# Antibody Fv substitutions at a winged helix-turn-helix surface

The target is an ArnR1-like winged helix-turn-helix domain-containing protein from Clostridium homopropionicum: MVTELFLNEIYNRISYLAYLYENRTSSINYDKNRISVFNFNLLIKKGYIEVYEDNENKLVTITEKGIEFILSHIEDFKKVS

The starting binder is an antibody Fv: VH: QVQLVQSGAEVKKPGSSVKVSCKASGGSIDNLLISWVRQAPGQGLEWMGWILRFFDAVNYAQKFQGRVIITADESSNTAYMELNSLKSEDTAVYYCAKGIGFMLSPNHFAFSFALDIWGQGTMVTVSS VL: DIVLTQTPLSLPVSLGDQASISCRSSQSFQDSNGISSSHWYLQKPGQSPKLLIYKVSERFSGVPDRFSGSGSGTDFTLKISRVEAEDLGVYFCSQTIELGYVTFGAGTKLELK

The predicted pose of the binder on its target:
């Protein structure tokens, strides 16, 4: 049970980065339904995403570090050429 | 391309500890899933655990829970495996290896891996 | 725990022979899309293991096409169509159970007669 909850947190972080990677040419607002505040702040702290606040919008962008993780470890994304 | 270079061979006494290093190049240790696998002389492969600093996450095989500590240091780009309370049966070659990840199911958000890049191995001999 | 049973444990061959190695798991694991996390590694004498095949049948980069993997459910097979000297060594099958744990078979030694 504890191990299962831990893995779900990891899966959610990877899933969110994959979502941002697939939508990296779009402006994306922070969505609490896609990722918890804790995991969102962790990705900011680790430098995998950036946030711009503008007139009450929280626009989210994946960083080069985040893209590098996705392309290095998720085979499904490596075939984009 | 990612490469993994491990620390040199060690000779240890029973009851002591060993800490093996695994230095990465061609990628950031924080982004790599690093597994540790050991091989006793003439024996097969035994998985010990992994670290993924990207998520501040570690996972240990049940057999080693409580005796193994796997860490990583971004400033030196190095992962470490520390094995405590050494016994003669811990004599083995210890490998670090990098994961290559793939999605099992997008709808399930399941993720798995194989071990694509291996370090050269570190012989640890435990003898009195 | 999942146990992987490899057969044979030793496989003497002549160069140019076809070789076949079986791996049987004690439990079936597949995701809802049928993707299995079953892999094959080769450890040549004095070397680290190297990935040959992952996800049952996907050849890793640089692996010659004489290597093929197949299987489903609990039964997986590695085939070498024409054994070369560089193929000699110990072959391990492996399964990765999501991020939870990794297991290996006992190995099959491919050696000259």
């Amino acid at each position: 049970m504890v191990t299962e909850l831990f893995l779900n947190e990891i899966y959610n972080r990877i899933s969110y980065l994959a979502y941002l990677y697939e939508n990296r040419t779009s402006s994306i607002n922070y969505d609490k339904n896609r990722i918890s505040v804790f995991n969102f702040n962790l990705l900011i702290k680790k430098g995998y995403i950036e946030v711009y606040e503008d007139n009450e919008n929280k626009l989210v962008t994946i960083t080069e570090k985040g893209i590098e993780f996705i392309l290095s470890h998720i085979e499904d994304f490596k075939k984009v050429s | 391309q990612v490469q993994l270079v491990q620390s040199g061979a060690e000779v240890k006494k029973p009851g002591s500890s060993v800490k093996v290093s695994c230095k990465a190049s061609g990628g950031s240790i924080d982004n790599l899933l690093i597994s540790w696998v050991r091989q006793a002389p003439g024996q097969g492969l035994e998985w010990m655990g992994w670290i993924l600093r990207f998520f501040d996450a570690v996972n240990y095989a049940q057999k080693f829970q409580g005796r193994v500590i796997i860490t990583a240091d971004e400033s030196s780009n190095t992962a470490y495996m520390e094995l405590n309370s050494l016994k003669s049966e811990d004599t083995a070659v210890y490998y670090c290896a990098k994961g290559i990840g793939f999605m099992l199911s997008p709808n399930h958000f399941a993720f798995s891996f194989a071990l694509d890049i291996w370090g050269q191995g570190t012989m640890v001999t435990v003898s009195s | 725990d999942i146990v992987l049973t490899q057969t044979p444990l030793s496989l003497p061959v002549s160069l140019g022979d076809q070789a076949s190695i079986s791996c049987r798991s004690s439990q079936s694991f597949q995701d809802s899309n049928g993707i299995s996390s079953s892999h094959w590694y080769l450890q040549k004498p004095g070397q680290s293991p190297k990935l040959l095949i992952y996800k049952v049948s996907e050849r890793f980069s640089g692996v010659p096409d004489r290597f093929s993997g197949s299987g489903s459910g609990t039964d997986f097979t590695l085939k070498i169509s024409r054994v070369e000297a560089e193929d000699l060594g110990v072959y391990f099958c492996s399964q990765t159970i999501e991020l939870g744990y990794v297991t290996f078979g006992a190995g099959t030694k491919l050696e000259l007669k």

The site spans the target's N-terminal helical region, residues around K46 and Y48, and the stretch from K65 to K78. Binder residues are labelled heavy or light and numbered sequentially along each chain; unlabelled residues are the target's. All complexes are modelled, and every binding outcome is a prediction from those models. The starting design has no reliably modelled binding mode.

## CDR-H2, CDR-H3 and the light-chain edge

The first mutant combines heavy F55->D and heavy F109->Q, and predicted binding is essentially unchanged. Heavy D55 lies against I10 and forms a salt bridge with R13, while heavy Q109 makes no lasting contact. The starting design is retained.

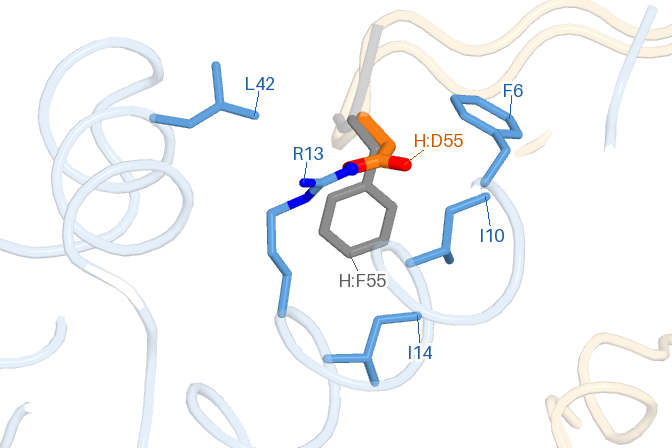
Heavy F55->D near target I10 and R13, with the old side chain gray, the new one orange and target residues blue. The close-ups each come from a single predicted structure, whose polar contacts are dashed; the text goes by what most predictions agree on, which may be fewer bonds.

With light Y54->F and light G100->R, predicted binding is improved, making this the best design so far. Light F54, a framework residue, rests against E75, and light R100 in CDR-L3 forms a salt bridge with E4. That charge pair may help anchor the Fv, although neither substitution is tested alone.

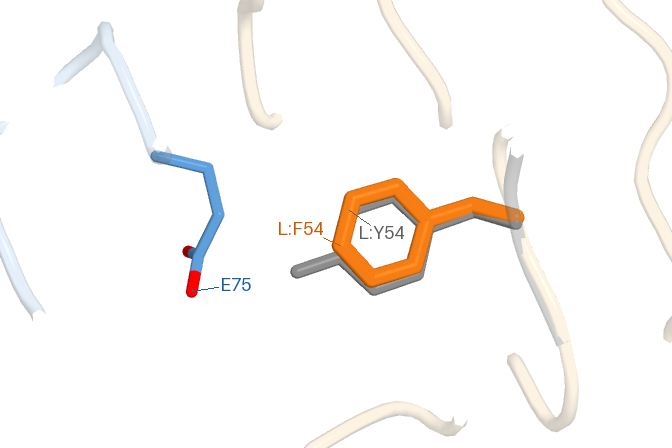
Light Y54->F beside target E75, with the old binder overlaid on the new pose.

Heavy F102->G, light E98->Y and light L99->R together have no clear predicted effect and are not kept. Light 98 gives up its hydrogen bond to Y11, while light R99 gains a salt bridge with E4 and a hydrogen bond to N8. Heavy 102 is marginal with either residue. Gains and losses may cancel.

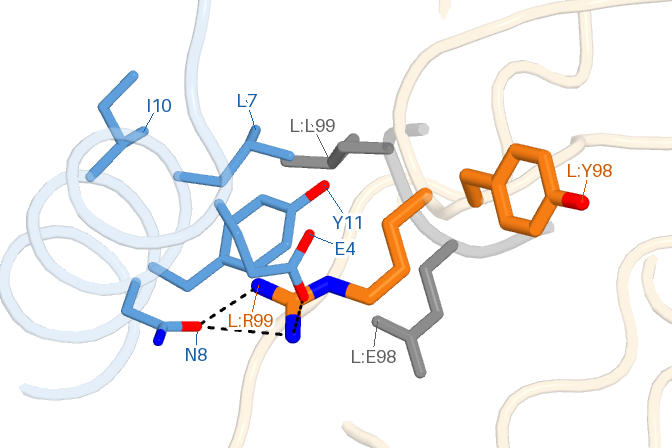
Light L99->R and light E98->Y near target E4, L7, N8 and Y11.

Heavy D56->R with heavy G101->R ranks worse, and the complex can no longer be modelled with confidence. Heavy D56 had formed a salt bridge with K46, which arginine would be expected to repel. Heavy G101 had made backbone hydrogen bonds with H73 and E75, which a long charged side chain may disturb.

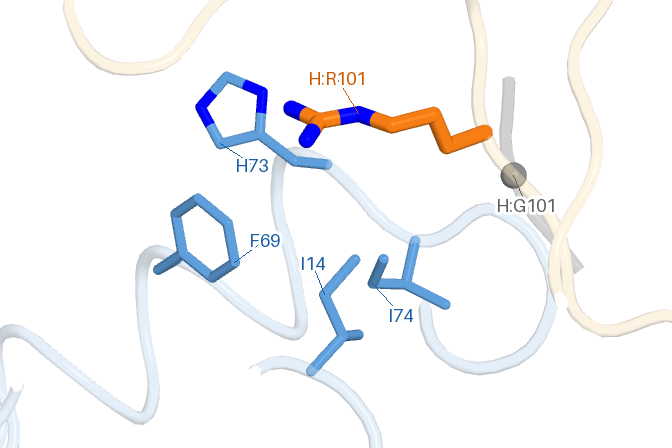
Heavy G101->R with target I14, F69, H73 and I74.

The predicted effect of heavy L32->A plus heavy F55->K is strongly negative, again leaving no reliable pose. Heavy L32 had a backbone hydrogen bond to H73, and heavy F55 covered I10, R13 and I14. Lysine there would plausibly be unfavorable beside the positive R13.

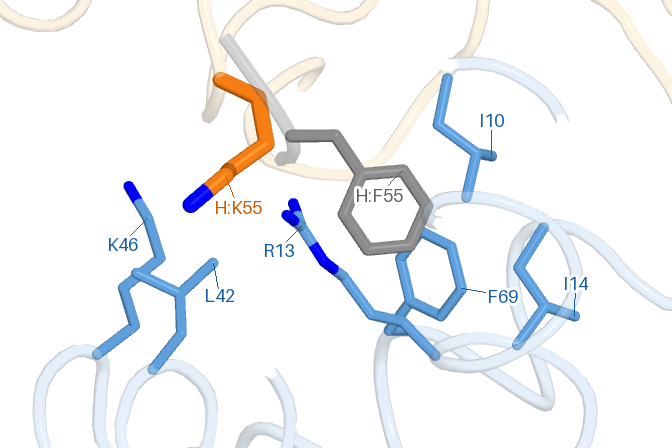
Heavy F55->K near target I10, R13 and I14, with the mutant overlaid on the earlier pose.

Predicted binding is reduced by heavy L33->N, light R59->Y and light L99->Y. The pose shifts, heavy 33 loses its backbone hydrogen bond to H73, and light 99 trades Y11 for V2 while staying against L7. Light 59 is out of contact throughout. Losing holds on both sides of the site may explain the decline.

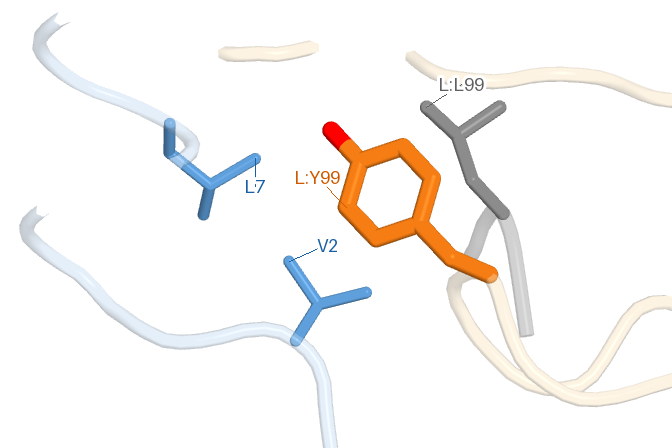
Light L99->Y near target V2 and L7, with the old binder overlaid on the new pose.

## The surface between R13 and H73

A mutant with heavy F55->N, heavy G101->L and the reversion light F54->Y ranks better and becomes the best design so far. Heavy N55 stays against I10 and adds a hydrogen bond to R13, suiting a spot that is both greasy and polar. Heavy L101 keeps the backbone bond with H73 and now also leans on that residue. Light 54 still touches E75, and heavy R53 gains a backbone hydrogen bond to K46.

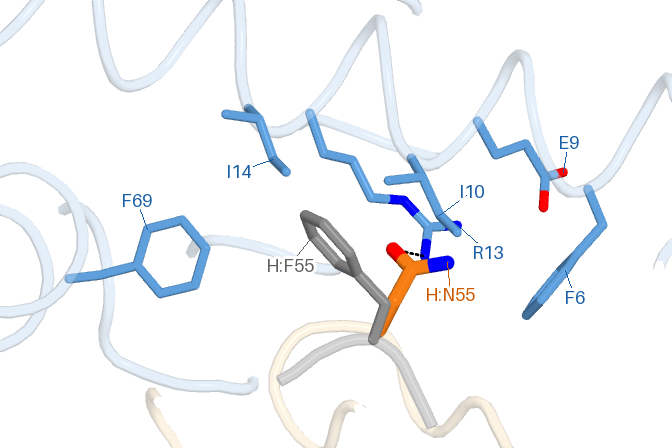
Heavy F55->N among target F6, I10, R13 and I14.

Heavy A57->G, heavy F109->P and light F60->Y improve predicted binding, and all are carried forward. Heavy P109 preserves contact with Y11, and light 60 remains away from the target. Heavy G57 only grazes F6, but heavy W50 and heavy N55 now reach it, with heavy W50 also meeting V2. Removing the methyl group may let CDR-H2 settle closer.

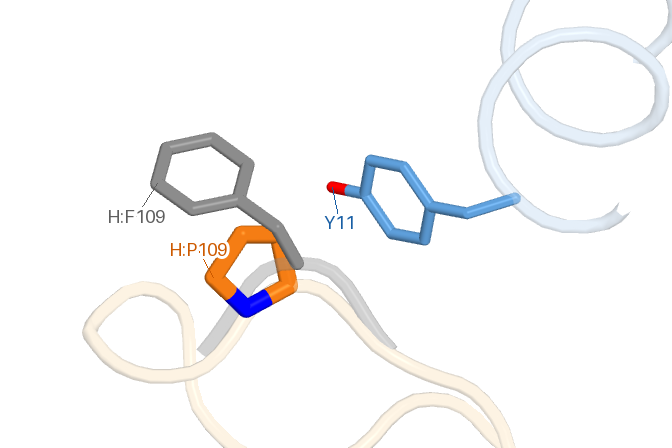
Heavy F109->P beside target Y11.

The combination of heavy F111->I, light Y54->W and light L99->T ranks worse. Heavy I111 keeps Y11 and I14 and adds I10. However, light W54 lacks the hydrogen bond that tyrosine makes to E75 in the best design so far, and the shorter light T99 hardly reaches L7 and I10. These losses probably outweigh the added contact.

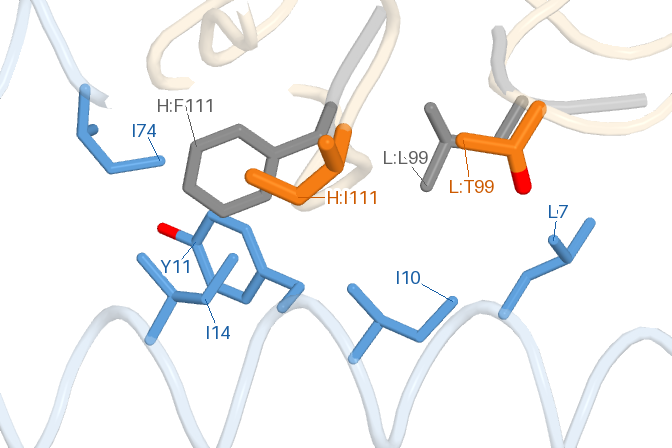
Heavy F111->I and light L99->T near target L7, I10, Y11 and I14.

Heavy D30->S with heavy I100->L leaves predicted binding about level, so neither is adopted. Heavy 30 keeps its backbone hydrogen bond to Y48 but loses a salt bridge with K65, while heavy L100 reaches K78 as well as E75. The two effects may offset each other.

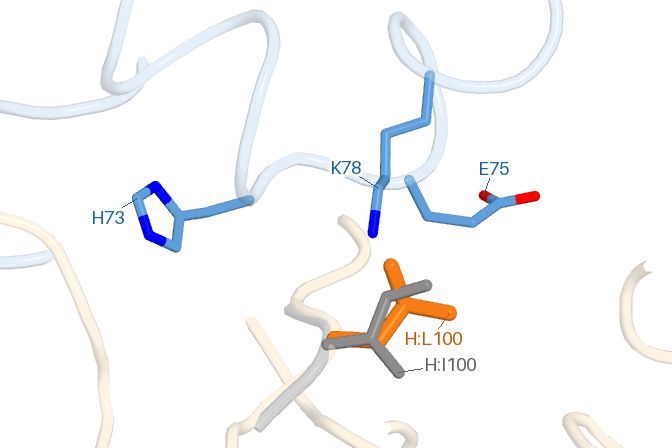
Heavy I100->L near target H73, E75 and K78.

For heavy L101->Y, heavy P109->Y and light K55->R, predicted binding is sharply reduced. Heavy Y101 touches more of the target, including I14 and F69, but loses the backbone bond with E75. Heavy 109 moves from Y11 to S15, and light 55 loses its salt bridge with E75. The larger side chains appear to cost specific polar contacts.

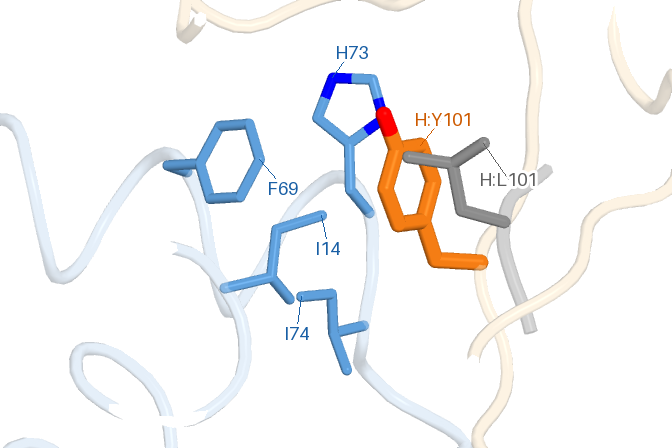
Heavy L101->Y among target I14, F69, H73 and I74.

Heavy N55->F paired with light R100->P ranks far worse, and the pose becomes uncertain. Phenylalanine cannot supply the side-chain hydrogen bond to R13, and proline removes the salt bridge with E4. An earlier design held its pose with heavy F55, so the light-chain substitution is the likelier cause.

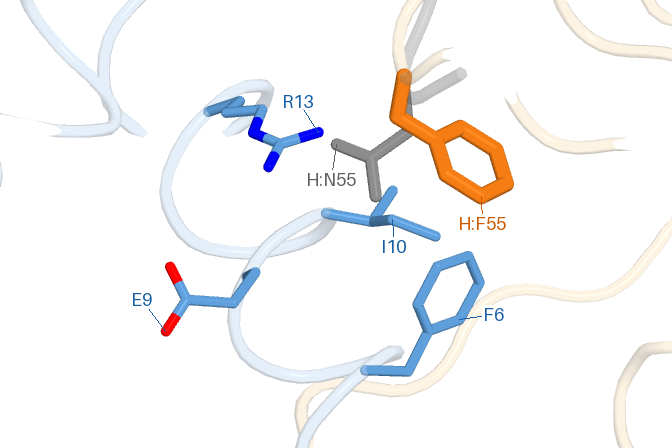
Heavy N55->F near target F6, E9, I10 and R13.

## The Y48 and F69 patch and its rim

Heavy F54->V and heavy F102->K have a large negative predicted effect. Heavy F54 sits among R13, I14, L17, L43, Y48 and F69, whereas valine reaches only Y48 and F69. Heavy K102 exchanges contact with E75 for a salt bridge with D76, which apparently cannot make up for an underfilled hydrophobic pocket.

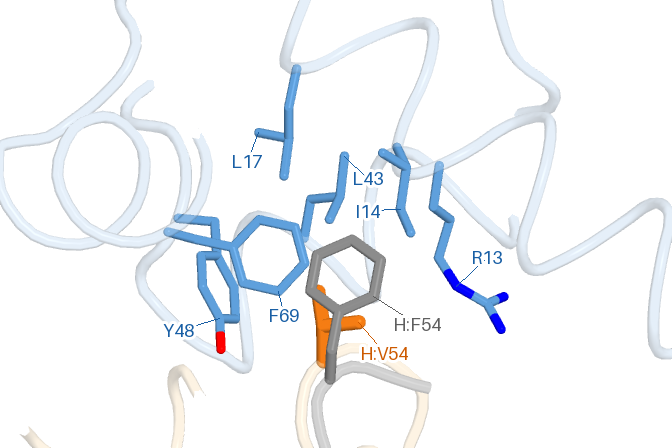
Heavy F54->V with target R13, I14, L17, L43, Y48 and F69.

Predicted binding is improved by heavy N31->D, heavy A114->V and light G34->R, giving a new best design so far. Heavy D31 contacts Y48 and F69 as asparagine did, and the other two positions stay off the target. Elsewhere, heavy M103 gains a backbone hydrogen bond to D76, while K78 loses both a like-charge approach by heavy K98 and a salt bridge with heavy D116. The substituted residues' own contacts do not explain the gain.

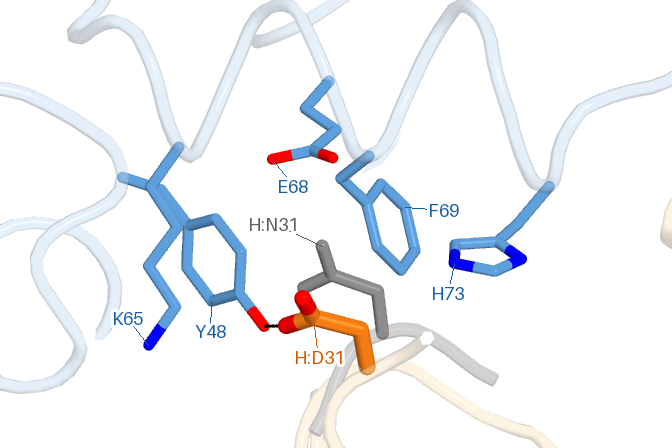
Heavy N31->D near target Y48, K65, F69 and H73.

A mutant carrying heavy D56->W, heavy G57->L and heavy L101->H ranks much worse and yields no dependable complex. It removes the salt bridge with K46, adds bulk near F6, and places a polar ring where leucine lay against I74. Any of these could be responsible.

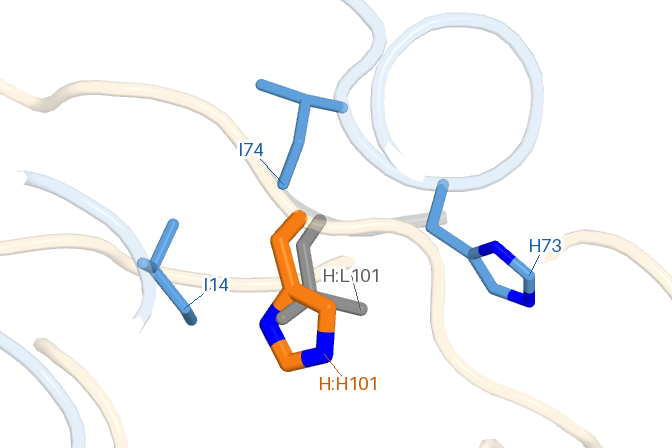
Heavy L101->H near target I14, H73 and I74.

With heavy D30->W and heavy W50->L, the predicted effect is strongly negative. Heavy W30 presses against K46 and Y48, where aspartate only brushed Y48, and K46 loses its bonds to heavy R53 and heavy D56. The indole may displace these partners. Heavy L50 also loses contact with F6.

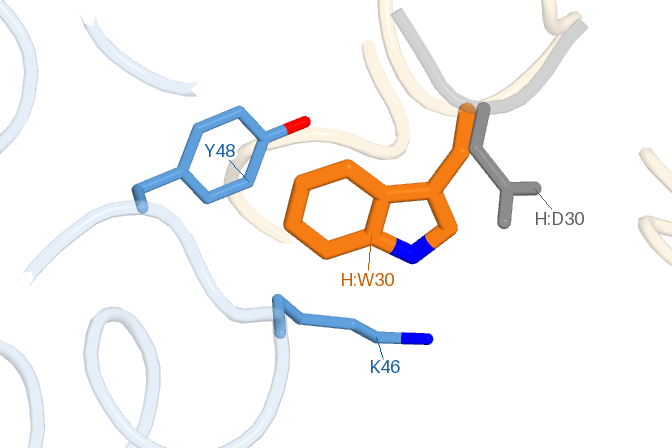
Heavy D30->W beside target K46 and Y48.

Heavy F54->L plus heavy V58->M greatly reduces predicted binding. Heavy L54 retains I14, Y48 and F69 but no longer reaches R13, L17 or L43, and heavy M58 merely skims F6. As with valine, an aliphatic side chain seems too small for the pocket.

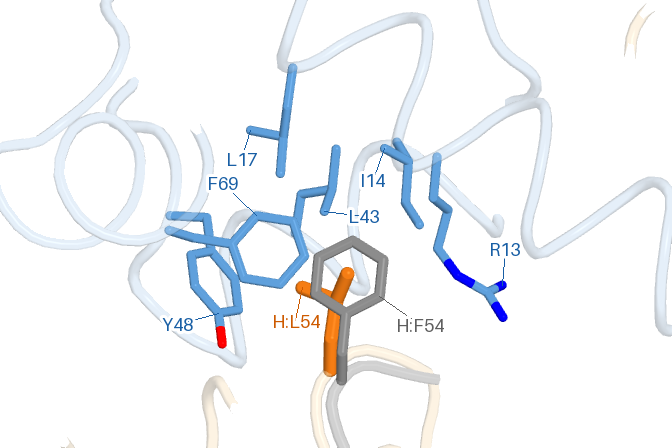
Heavy F54->L with target R13, I14, L17, L43, Y48 and F69.

Heavy L52->F together with heavy I100->L ranks better and is kept. Heavy F52 spans I10 and F69, where leucine scarcely met I10, and heavy L100 adds H73 to its contacts with E75 and K78. The gain comes despite losing the contact of heavy W50 with F6 and the hydrogen bond of heavy N55 to R13. Heavy I100->L gave no net gain in its earlier pairing, so the new aromatic ring may matter more.

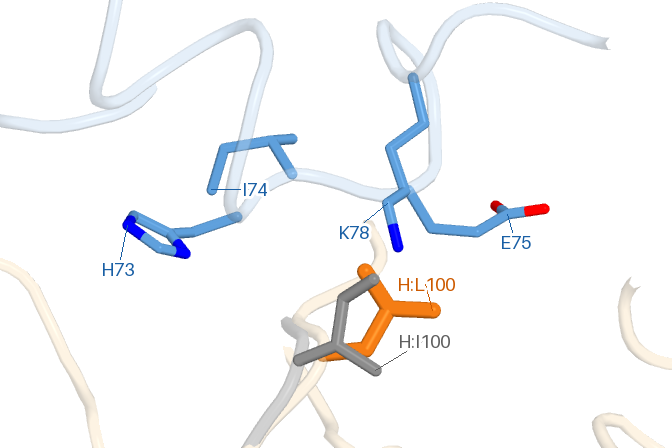
Heavy I100->L near target H73, I74, E75 and K78.

## The interface as a whole

This last mutant is the best overall, ranking far better than the start with a confidently modelled interface: VH: QVQLVQSGAEVKKPGSSVKVSCKASGGSIDDLLISWVRQAPGQGLEWMGWIFRFNDGVNYAQKFQGRVIITADESSNTAYMELNSLKSEDTAVYYCAKGLLFMLSPNHPAFSFVLDIWGQGTMVTVSS VL: DIVLTQTPLSLPVSLGDQASISCRSSQSFQDSNRISSSHWYLQKPGQSPKLLIYKVSERYSGVPDRFSGSGSGTDFTLKISRVEAEDLGVYFCSQTIELRYVTFGAGTKLELK

It carries heavy N31->D, L52->F, F55->N, A57->G, I100->L, G101->L, F109->P and A114->V, together with light G34->R, F60->Y and G100->R.

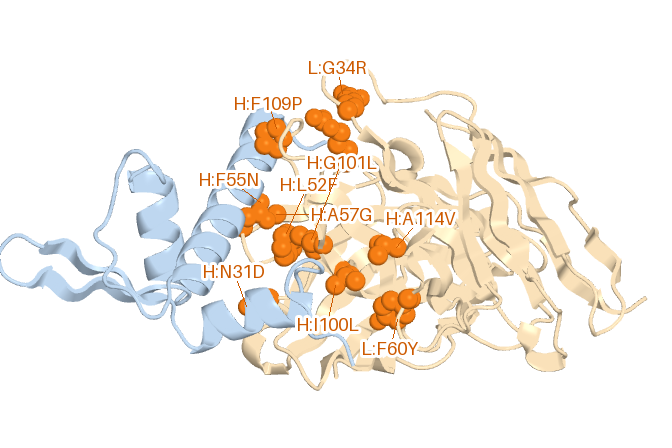
The final complex, with the target pale blue, the binder pale orange and side chains that differ from the start as orange spheres.

Because substitutions come in groups, preferences at single positions are inferences. The predictions favor a hydrophobic center, with phenylalanine at heavy 54 filling the pocket around L17, L43, Y48 and F69, and another at heavy 52 bridging I10 and F69. Heavy P109, heavy F111 and light L99 cover L7, I10, Y11 and I14. Leucines suit heavy 100 and 101, the latter pairing its backbone with H73 and E75. Small residues fit near F6, with asparagine at heavy 55 and glycine at heavy 57.

At the rim, the predictions favor complementary charges: heavy D56 for K46, light R100 for E4, and light K55 for E75, supported by the hydroxyl of light Y54. They argue against shrinking heavy 54, placing positive charge at heavy 55 or 56, crowding K46 from heavy 30, putting bulky or polar side chains at heavy 101, and giving up the rim salt bridges with K46, E4 and E75.